# Tuning a minibinder against a transcriptional repressor

The target is a transcriptional repressor, or possibly one domain of it.

Target sequence: MPHKTQQRSSILEVMEELGRPVTPSELLKHASVKSPGLGLATVYRALKQLVKTGKSRKIEISGVPPHYEVFHKNDHHHFFVCEECLTMSVLDGCIGNFNKILPAGCRIKSHEVVIYGECKDCVN

Starting binder sequence: MSLLERVKRAMEALARELGVELIVYDDEDMNIIIYEVNVVYEEDGNRVYLSIAAAYMPRSDTIEFIVVQVVELDDGVRKTFVEKEIPASAQ

A model of the two together, with the target as the first chain:
Amino acid sequence: MPHKTQQRSSILEVMEELGRPVTPSELLKHASVKSPGLGLATVYRALKQLVKTGKSRKIEISGVPPHYEVFHKNDHHHFFVCEECLTMSVLDGCIGNFNKILPAGCRIKSHEVVIYGECKDCVN
Amino acid sequence: MSLLERVKRAMEALARELGVELIVYDDEDMNIIIYEVNVVYEEDGNRVYLSIAAAYMPRSDTIEFIVVQVVELDDGVRKTFVEKEIPASAQ
Repeated sequence: MPHKTQQRSSILEVMEELGRPVTPSELLKHASVKSPGLGLATVYRALKQLVKTGKSRKIEISGVPPHYEVFHKNDHHHFFVCEECLTMSVLDGCIGNFNKILPAGCRIKSHEVVIYGECKDCVN
Repeated sequence: MSLLERVKRAMEALARELGVELIVYDDEDMNIIIYEVNVVYEEDGNRVYLSIAAAYMPRSDTIEFIVVQVVELDDGVRKTFVEKEIPASAQ
């Protein structure tokens, strides 16, 4: 029985259902409900393969545990980080047209936006 | 004496105590070494899965977390799920 392929597909499905960046431990928690005997080593192995094949990407922000999300070709890379609980979420929509603020003669190759603050559960 | 050696020795001892294989996942690109033990046993006719794993990050010489899972397997629905995560901020 090809446990690696089945478990990797289940992990990707859970990531799609959660719809936000997740840590490996969060992913293990949710995926283990659907897959008996799923271990942490298997989650990391699956994430490595999902990143290698372009189905997921690793999000590394200083001072924040690594997070992973499903990669879509046209995704904007905009995140909100709660500094109190360190929860990471995807920002809805585009923050603006950066072309208008570029120096003359420059062009955009890529951009990432990370906004830090307090989530609704921490602000009160 | 090193944090890695302490974690490795603790998990090796745990594997011996439980009579199971120590699983090691070491991946430089992921900046992770995982030590993991898994046991399946029976309790009152139900199968129970116990998993204990430590996630060590070599580049920072820290434990990212330790997770313990206890899951009942035998009623077609995964019921009891216990997870305890210990953040790696303490040295």

All structures and binding effects here are computed predictions, not measurements.

## 1. Is predicted binding lost with A53S?

Result: Yes, it declines. Binder position 53, on strand 3, touches target Leu40 as either alanine or serine, but the binder loses contacts with target Ala41, Lys29 and Ser25. A polar hydroxyl probably sits poorly against leucine. The starting binder remains the template, the best design so far.

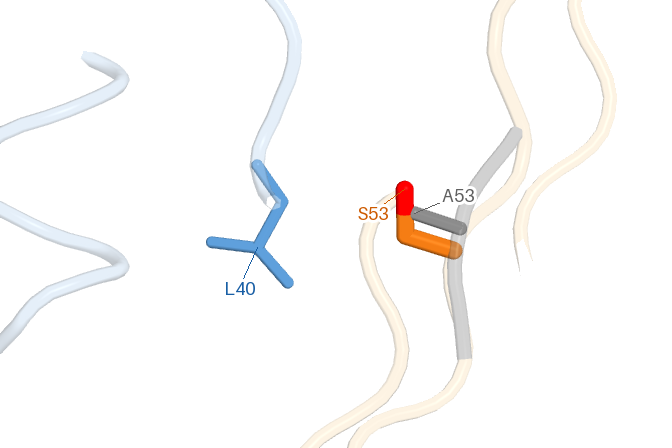
A53S beside target Leu40, with the old side chain gray, the new one orange and the target blue. The close-ups each come from a single predicted structure, whose polar contacts are dashed; the text goes by what most predictions agree on, which may be fewer bonds.

## 2. Would I32V+A53S outcompete the template?

Result: No, it is predicted to lose. On strand 2, the smaller Val32 still meets target Tyr44, while contacts with target Gly39 and Lys29 disappear. Ser53 was unfavorable alone and could account for the drop.

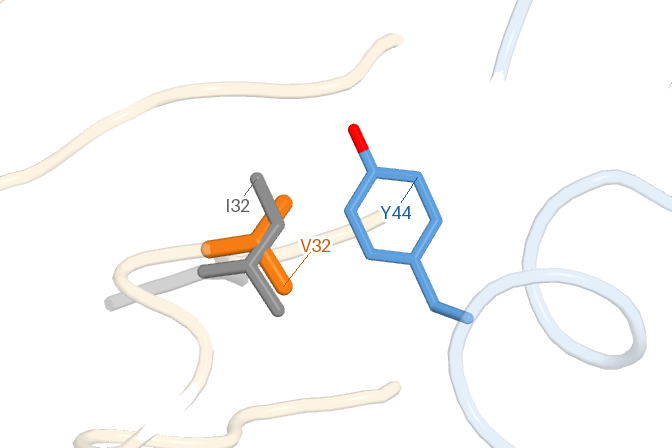
I32V beside target Tyr44.

## 3. Does E36P bind more tightly or more loosely?

Result: Far more loosely, by prediction. Binder Glu36, on strand 2, lies against target Gly39 and hydrogen bonds to the backbone of Leu40 and Ala41. With proline, no reliable complex emerges. Proline cannot reproduce those bonds and may also distort the strand.

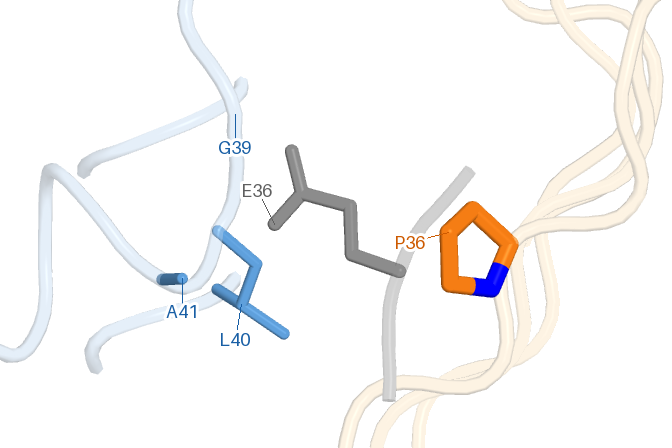
E36P beside target Gly39, Leu40 and Ala41.

## 4. Does M30L+E83D cost any binding?

Result: No, predicted binding is preserved. In a binder loop, Leu30 keeps methionine's contacts with target Lys48 and Tyr68, loses Tyr44 and adds a backbone hydrogen bond to Lys58. On strand 5, the shorter Asp83 lets go of target Lys29, a contact that seems dispensable. Neither mutation is kept.

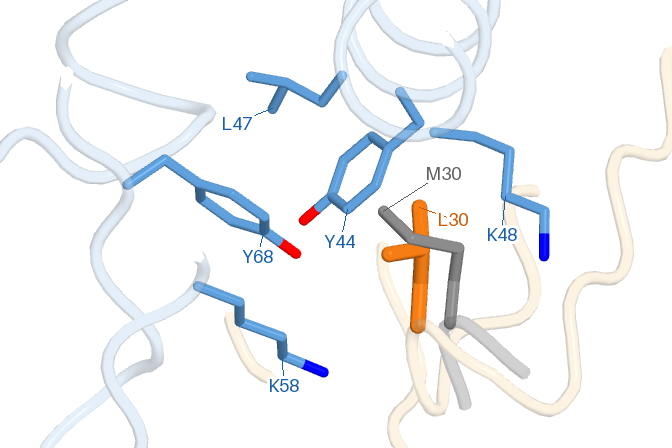
M30L beside target Tyr44, Leu47, Lys48, Lys58 and Tyr68.

## 5. Would E36L+Y49F beat the template for the target?

Result: No, it is expected to lose badly, and its placement is uncertain. Leucine removes Glu36's carboxylate, while phenylalanine removes the hydroxyl that binder Tyr49, on strand 3, offers to target Gly37. Both groups can bond to the target's backbone, and this candidate cannot separate their effects.

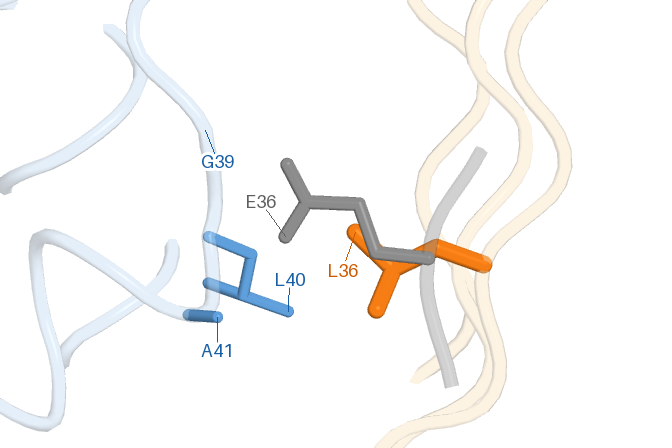
E36L beside target Gly39, Leu40 and Ala41.

## 6. Is binding tighter or looser with I32V alone?

Result: Neither; it is predicted to be about the same. Valine is one carbon smaller but still covers target Tyr44, and binder Met30 gains a backbone hydrogen bond to target Lys58. This points to Ser53 as the liability in candidate 2. The template stays.

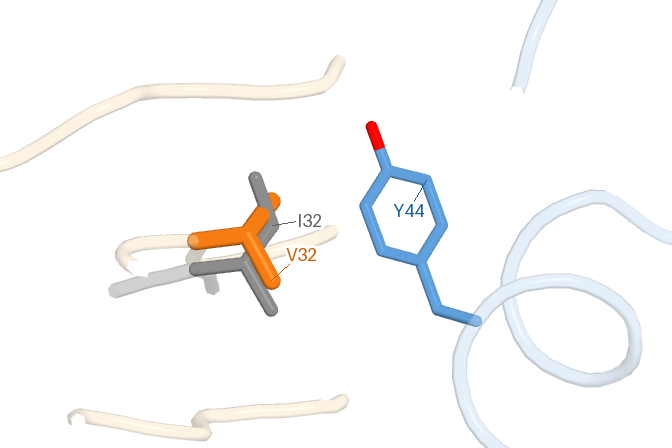
I32V beside target Tyr44.

## 7. Is binding lost with I34H+V67T?

Result: Yes, predicted binding falls steeply, leaving no dependable pose. In the template, Ile34 on strand 2 nestles against target Leu40, Ala41 and Tyr44, and Val67 on strand 4 meets target Leu28. Both mutations bring polar groups to greasy contacts, so either could be responsible.

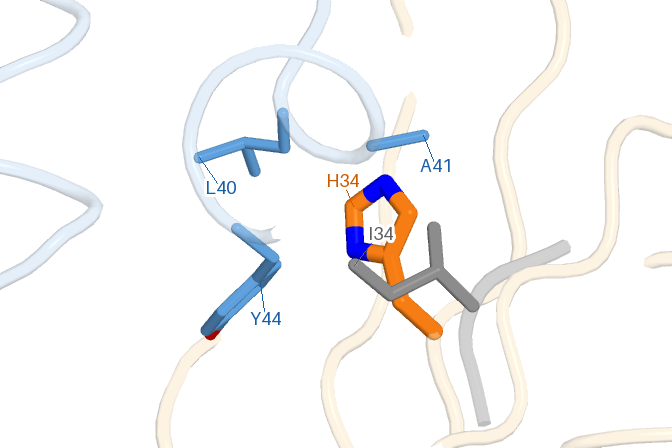
I34H beside target Leu40, Ala41 and Tyr44.

## 8. Would E64D+F65W outcompete the template?

Result: No, it is predicted to lose. On strand 4, Asp64 keeps the hydrogen bond to target Tyr44. The larger Trp65 still touches target Ser25 but trades Leu40 for Thr23, and binder contacts with target Leu28 and Lys29 vanish. Tryptophan's bulk may shift the strand, though neither mutation is tested alone.

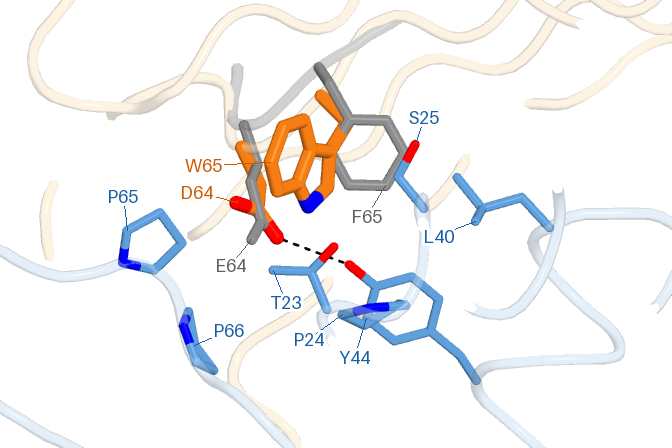
E64D+F65W near target Thr23, Ser25, Leu40 and Tyr44.

## 9. Does Y49Q tighten or loosen binding?

Result: Neither, according to the prediction. Gln49 only grazes target Gly37, where tyrosine both packed and hydrogen bonded. Among other shifts, binder Val71 and Val77 pick up target Pro36 and Ser32, which may compensate. The mutation is not kept.

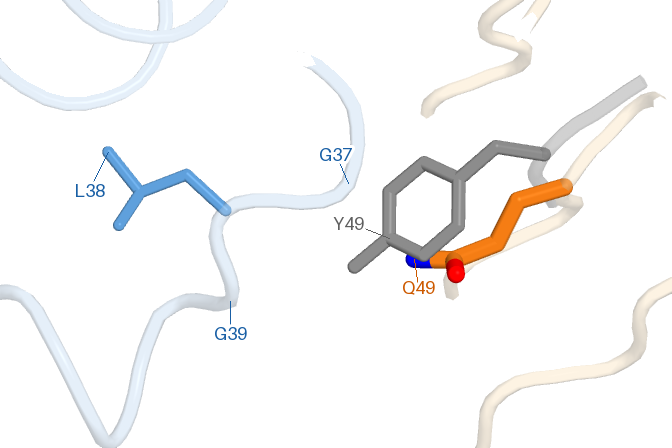
Y49Q beside target Gly37, Leu38 and Gly39.

## 10. Does N31G+I32V cost any binding?

Result: No, predicted binding improves, and this candidate becomes the template. Position 31, on strand 2, makes no lasting target contact before or after, and Val32 still meets target Tyr44. Contacts with target Leu28, Lys29 and Ser25 are actually lost, so the interface does not explain the gain. Since I32V alone was neutral, glycine probably matters, by itself or with valine, perhaps by easing the adjoining turn.

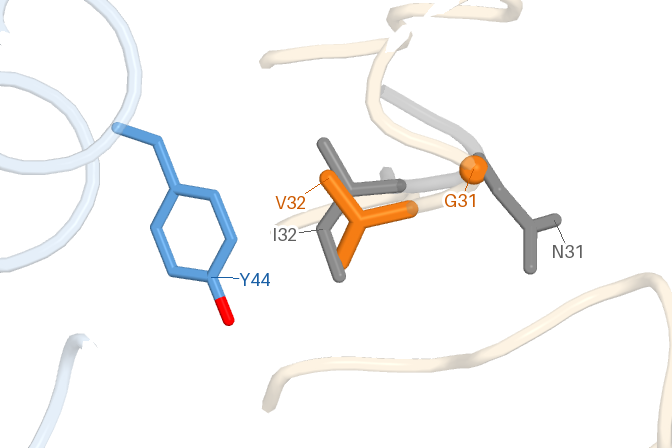
N31G+I32V with target Tyr44.

## 11. Would K79V beat the new template?

Result: No, it is expected to lose. Binder Lys79, on strand 5, has no persistent target contact, whereas Val79 meets target Tyr44 with the binder docked differently. An added hydrophobic spot may encourage a less favorable arrangement.

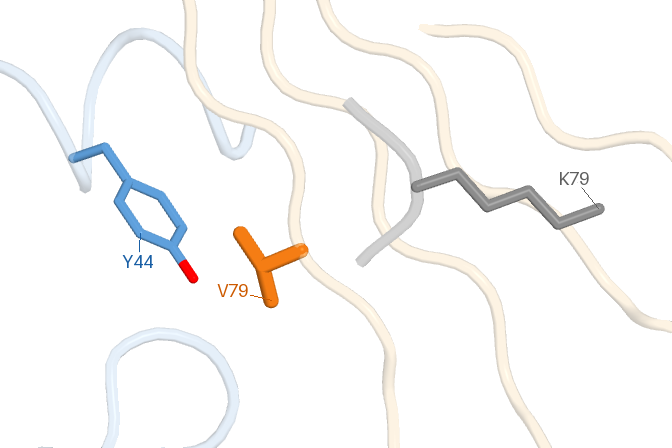
K79V beside target Tyr44, with the old binder laid onto the new pose.

## 12. Does Y49R bind more tightly or more loosely?

Result: Much more loosely, in the prediction. Arg49 keeps tyrosine's contacts with target Gly37 and adds a hydrogen bond to the Leu38 backbone, while binder Gln69 gains one to target Ser32. These contacts do not explain the drop. Partly burying a positive charge may be costly, given that neutral glutamine was tolerated.

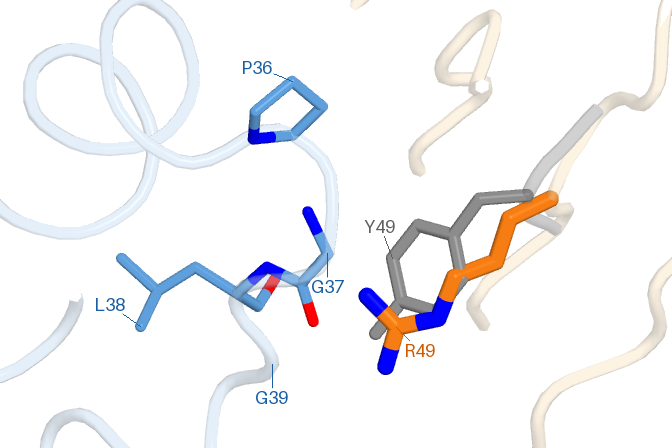
Y49R beside target Pro36, Gly37, Leu38 and Gly39.

## 13. Is binding lost with E36K+Q69L?

Result: Yes, predicted binding collapses, with no trustworthy pose. Lysine reverses Glu36's charge where the target likely presents backbone NH groups. On strand 4, leucine replaces Gln69, which touches target Leu28 and hydrogen bonds to the Leu38 backbone. Either change could contribute.

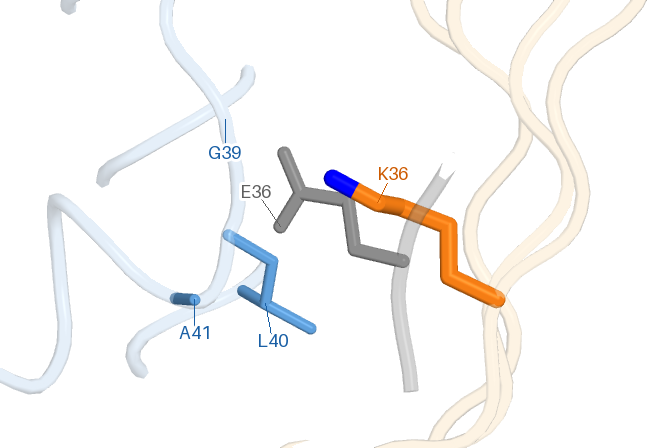
E36K beside target Gly39, Leu40 and Ala41.

## 14. Would M30Y outcompete the template?

Result: No, it is predicted to lose heavily. Binder Met30 rests against target Leu47, Lys48 and Tyr68, and its backbone bonds to Lys58. Tyr30 holds only Lys48, adding a hydrogen bond to that residue's backbone. The hydroxyl may draw the ring out of this largely hydrophobic nook.

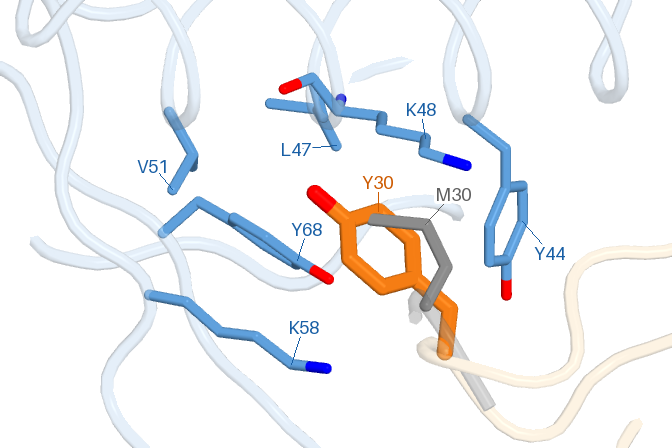
M30Y beside target Leu47, Lys48, Lys58 and Tyr68.

## 15. Is binding tighter or looser with F65T?

Result: Neither; the two are predicted to bind about equally. Binder Phe65 touches target Ser25, Leu40 and Tyr44, while threonine reaches only Ser25. The ring appears dispensable, so losing Leu40 is unlikely to explain candidate 8 by itself. The template keeps Phe65.

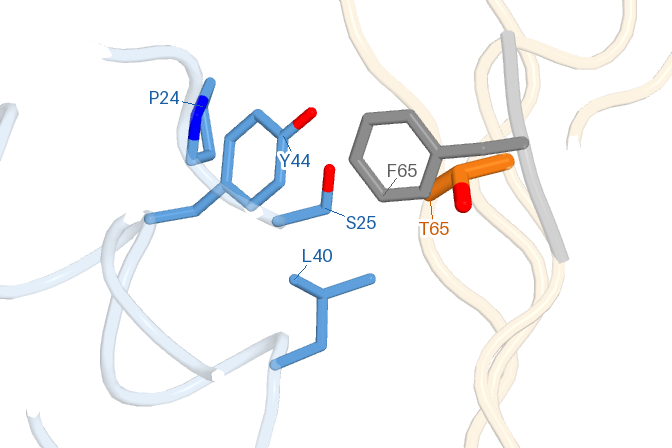
F65T beside target Pro24, Ser25, Leu40 and Tyr44.

## 16. Does M30F cost any binding?

Result: No, predicted binding holds. Phe30 retains target Leu47, Lys48 and Tyr68 and adds Tyr44, though the Lys58 hydrogen bond goes. A ring evidently fits, which implicates tyrosine's hydroxyl in candidate 14. Met30 stays.

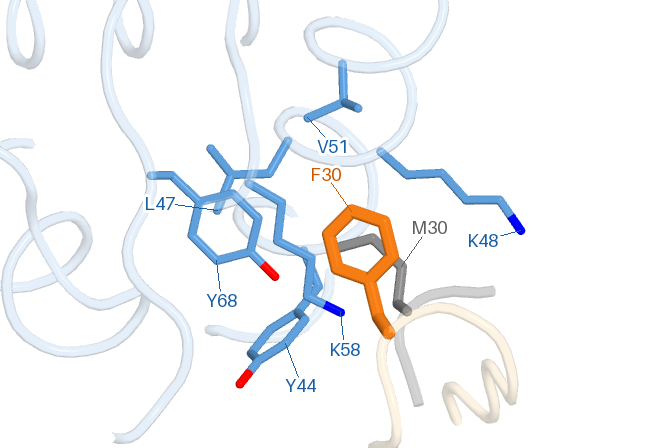
M30F beside target Tyr44, Leu47, Lys48 and Tyr68.

## 17. Would E36M beat the template?

Result: No, it is expected to lose by a wide margin. Methionine still touches target Gly39, but both hydrogen bonds to the backbone of Leu40 and Ala41 are gone. Because it resembles glutamate in length and flexibility, this is the clearest sign that the carboxylate matters. Those target residues begin a helix, where exposed NH groups welcome a negative charge.

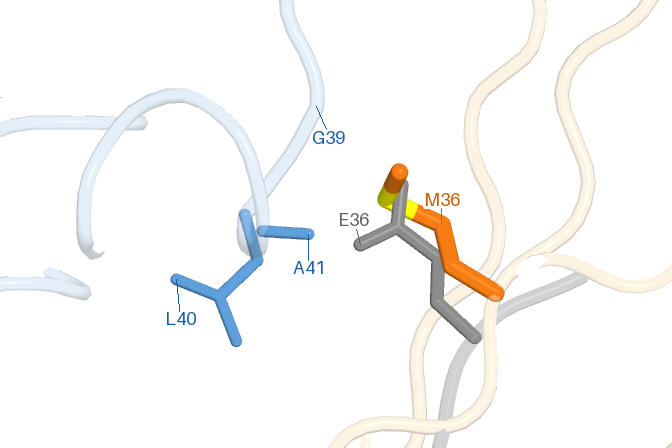
E36M beside target Gly39, Leu40 and Ala41.

## 18. Does I33L bind more tightly or more loosely?

Result: More tightly, by prediction, so it becomes the template. Position 33, on strand 2, has no stable target contact with either side chain. However, binder Lys79 now hydrogen bonds to the backbone of target Lys29 and touches target Val33. Leucine may repack the binder's interior and reposition strand 5.

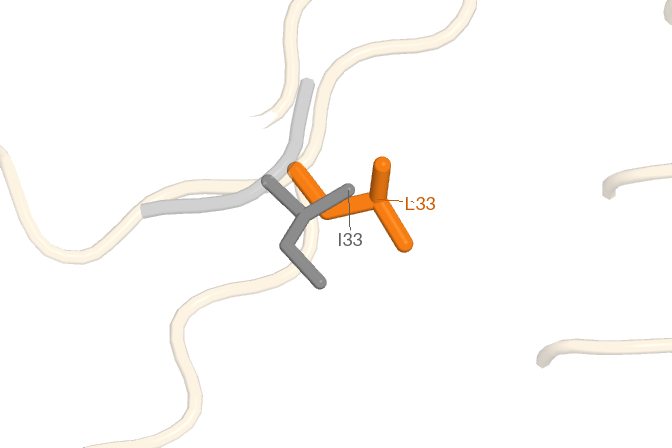
I33L, with no target residue close enough to draw.

## What this target wants from a binder

The best design carries N31G+I32V+I33L and is predicted to bind far better than the start, with a confidently modelled interface.

Final binder sequence: MSLLERVKRAMEALARELGVELIVYDDEDMGVLIYEVNVVYEEDGNRVYLSIAAAYMPRSDTIEFIVVQVVELDDGVRKTFVEKEIPASAQ

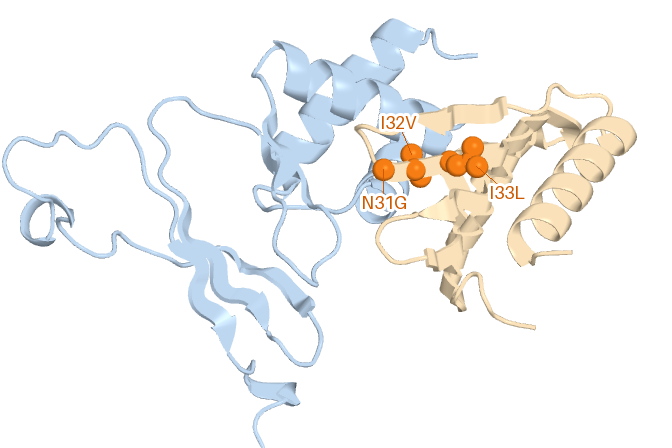
The final complex, with the target pale blue, the binder pale orange and the changed side chains as orange spheres.

Above all, the predictions favor glutamate at binder position 36, bonding to the backbone of target Leu40 and Ala41. Every candidate that replaces it fares far worse.

Next to it, they favor a hydrophobic surface. Binder Tyr25, Val32, Ile34 and Ala53 together cover target Leu40, Ala41 and Tyr44. Position 30 suits a nonpolar side chain against target Leu47, Lys48 and Tyr68: methionine and phenylalanine fit, as does leucine in a paired mutation. Binder Asp27 forms a salt bridge with target Lys48, though it is never varied.

The edge looks more adaptable. Position 49 accepts tyrosine or glutamine, and position 65 accepts phenylalanine or threonine. In the final model, binder Ile66, Val68, Val70 and Phe81 take over much of the packing around target Ser25, Leu28, Lys29 and Ser32.

The predictions disfavor serine at binder position 53, tyrosine at 30, arginine at 49 and valine at 79, along with the pairs I34H+V67T and E64D+F65W. Extra hydrogen bonds do not guarantee a gain. Both improvements involve binder positions with no lasting target contact, Gly31 and Leu33, which suggests that the residues supporting the interface deserve attention too.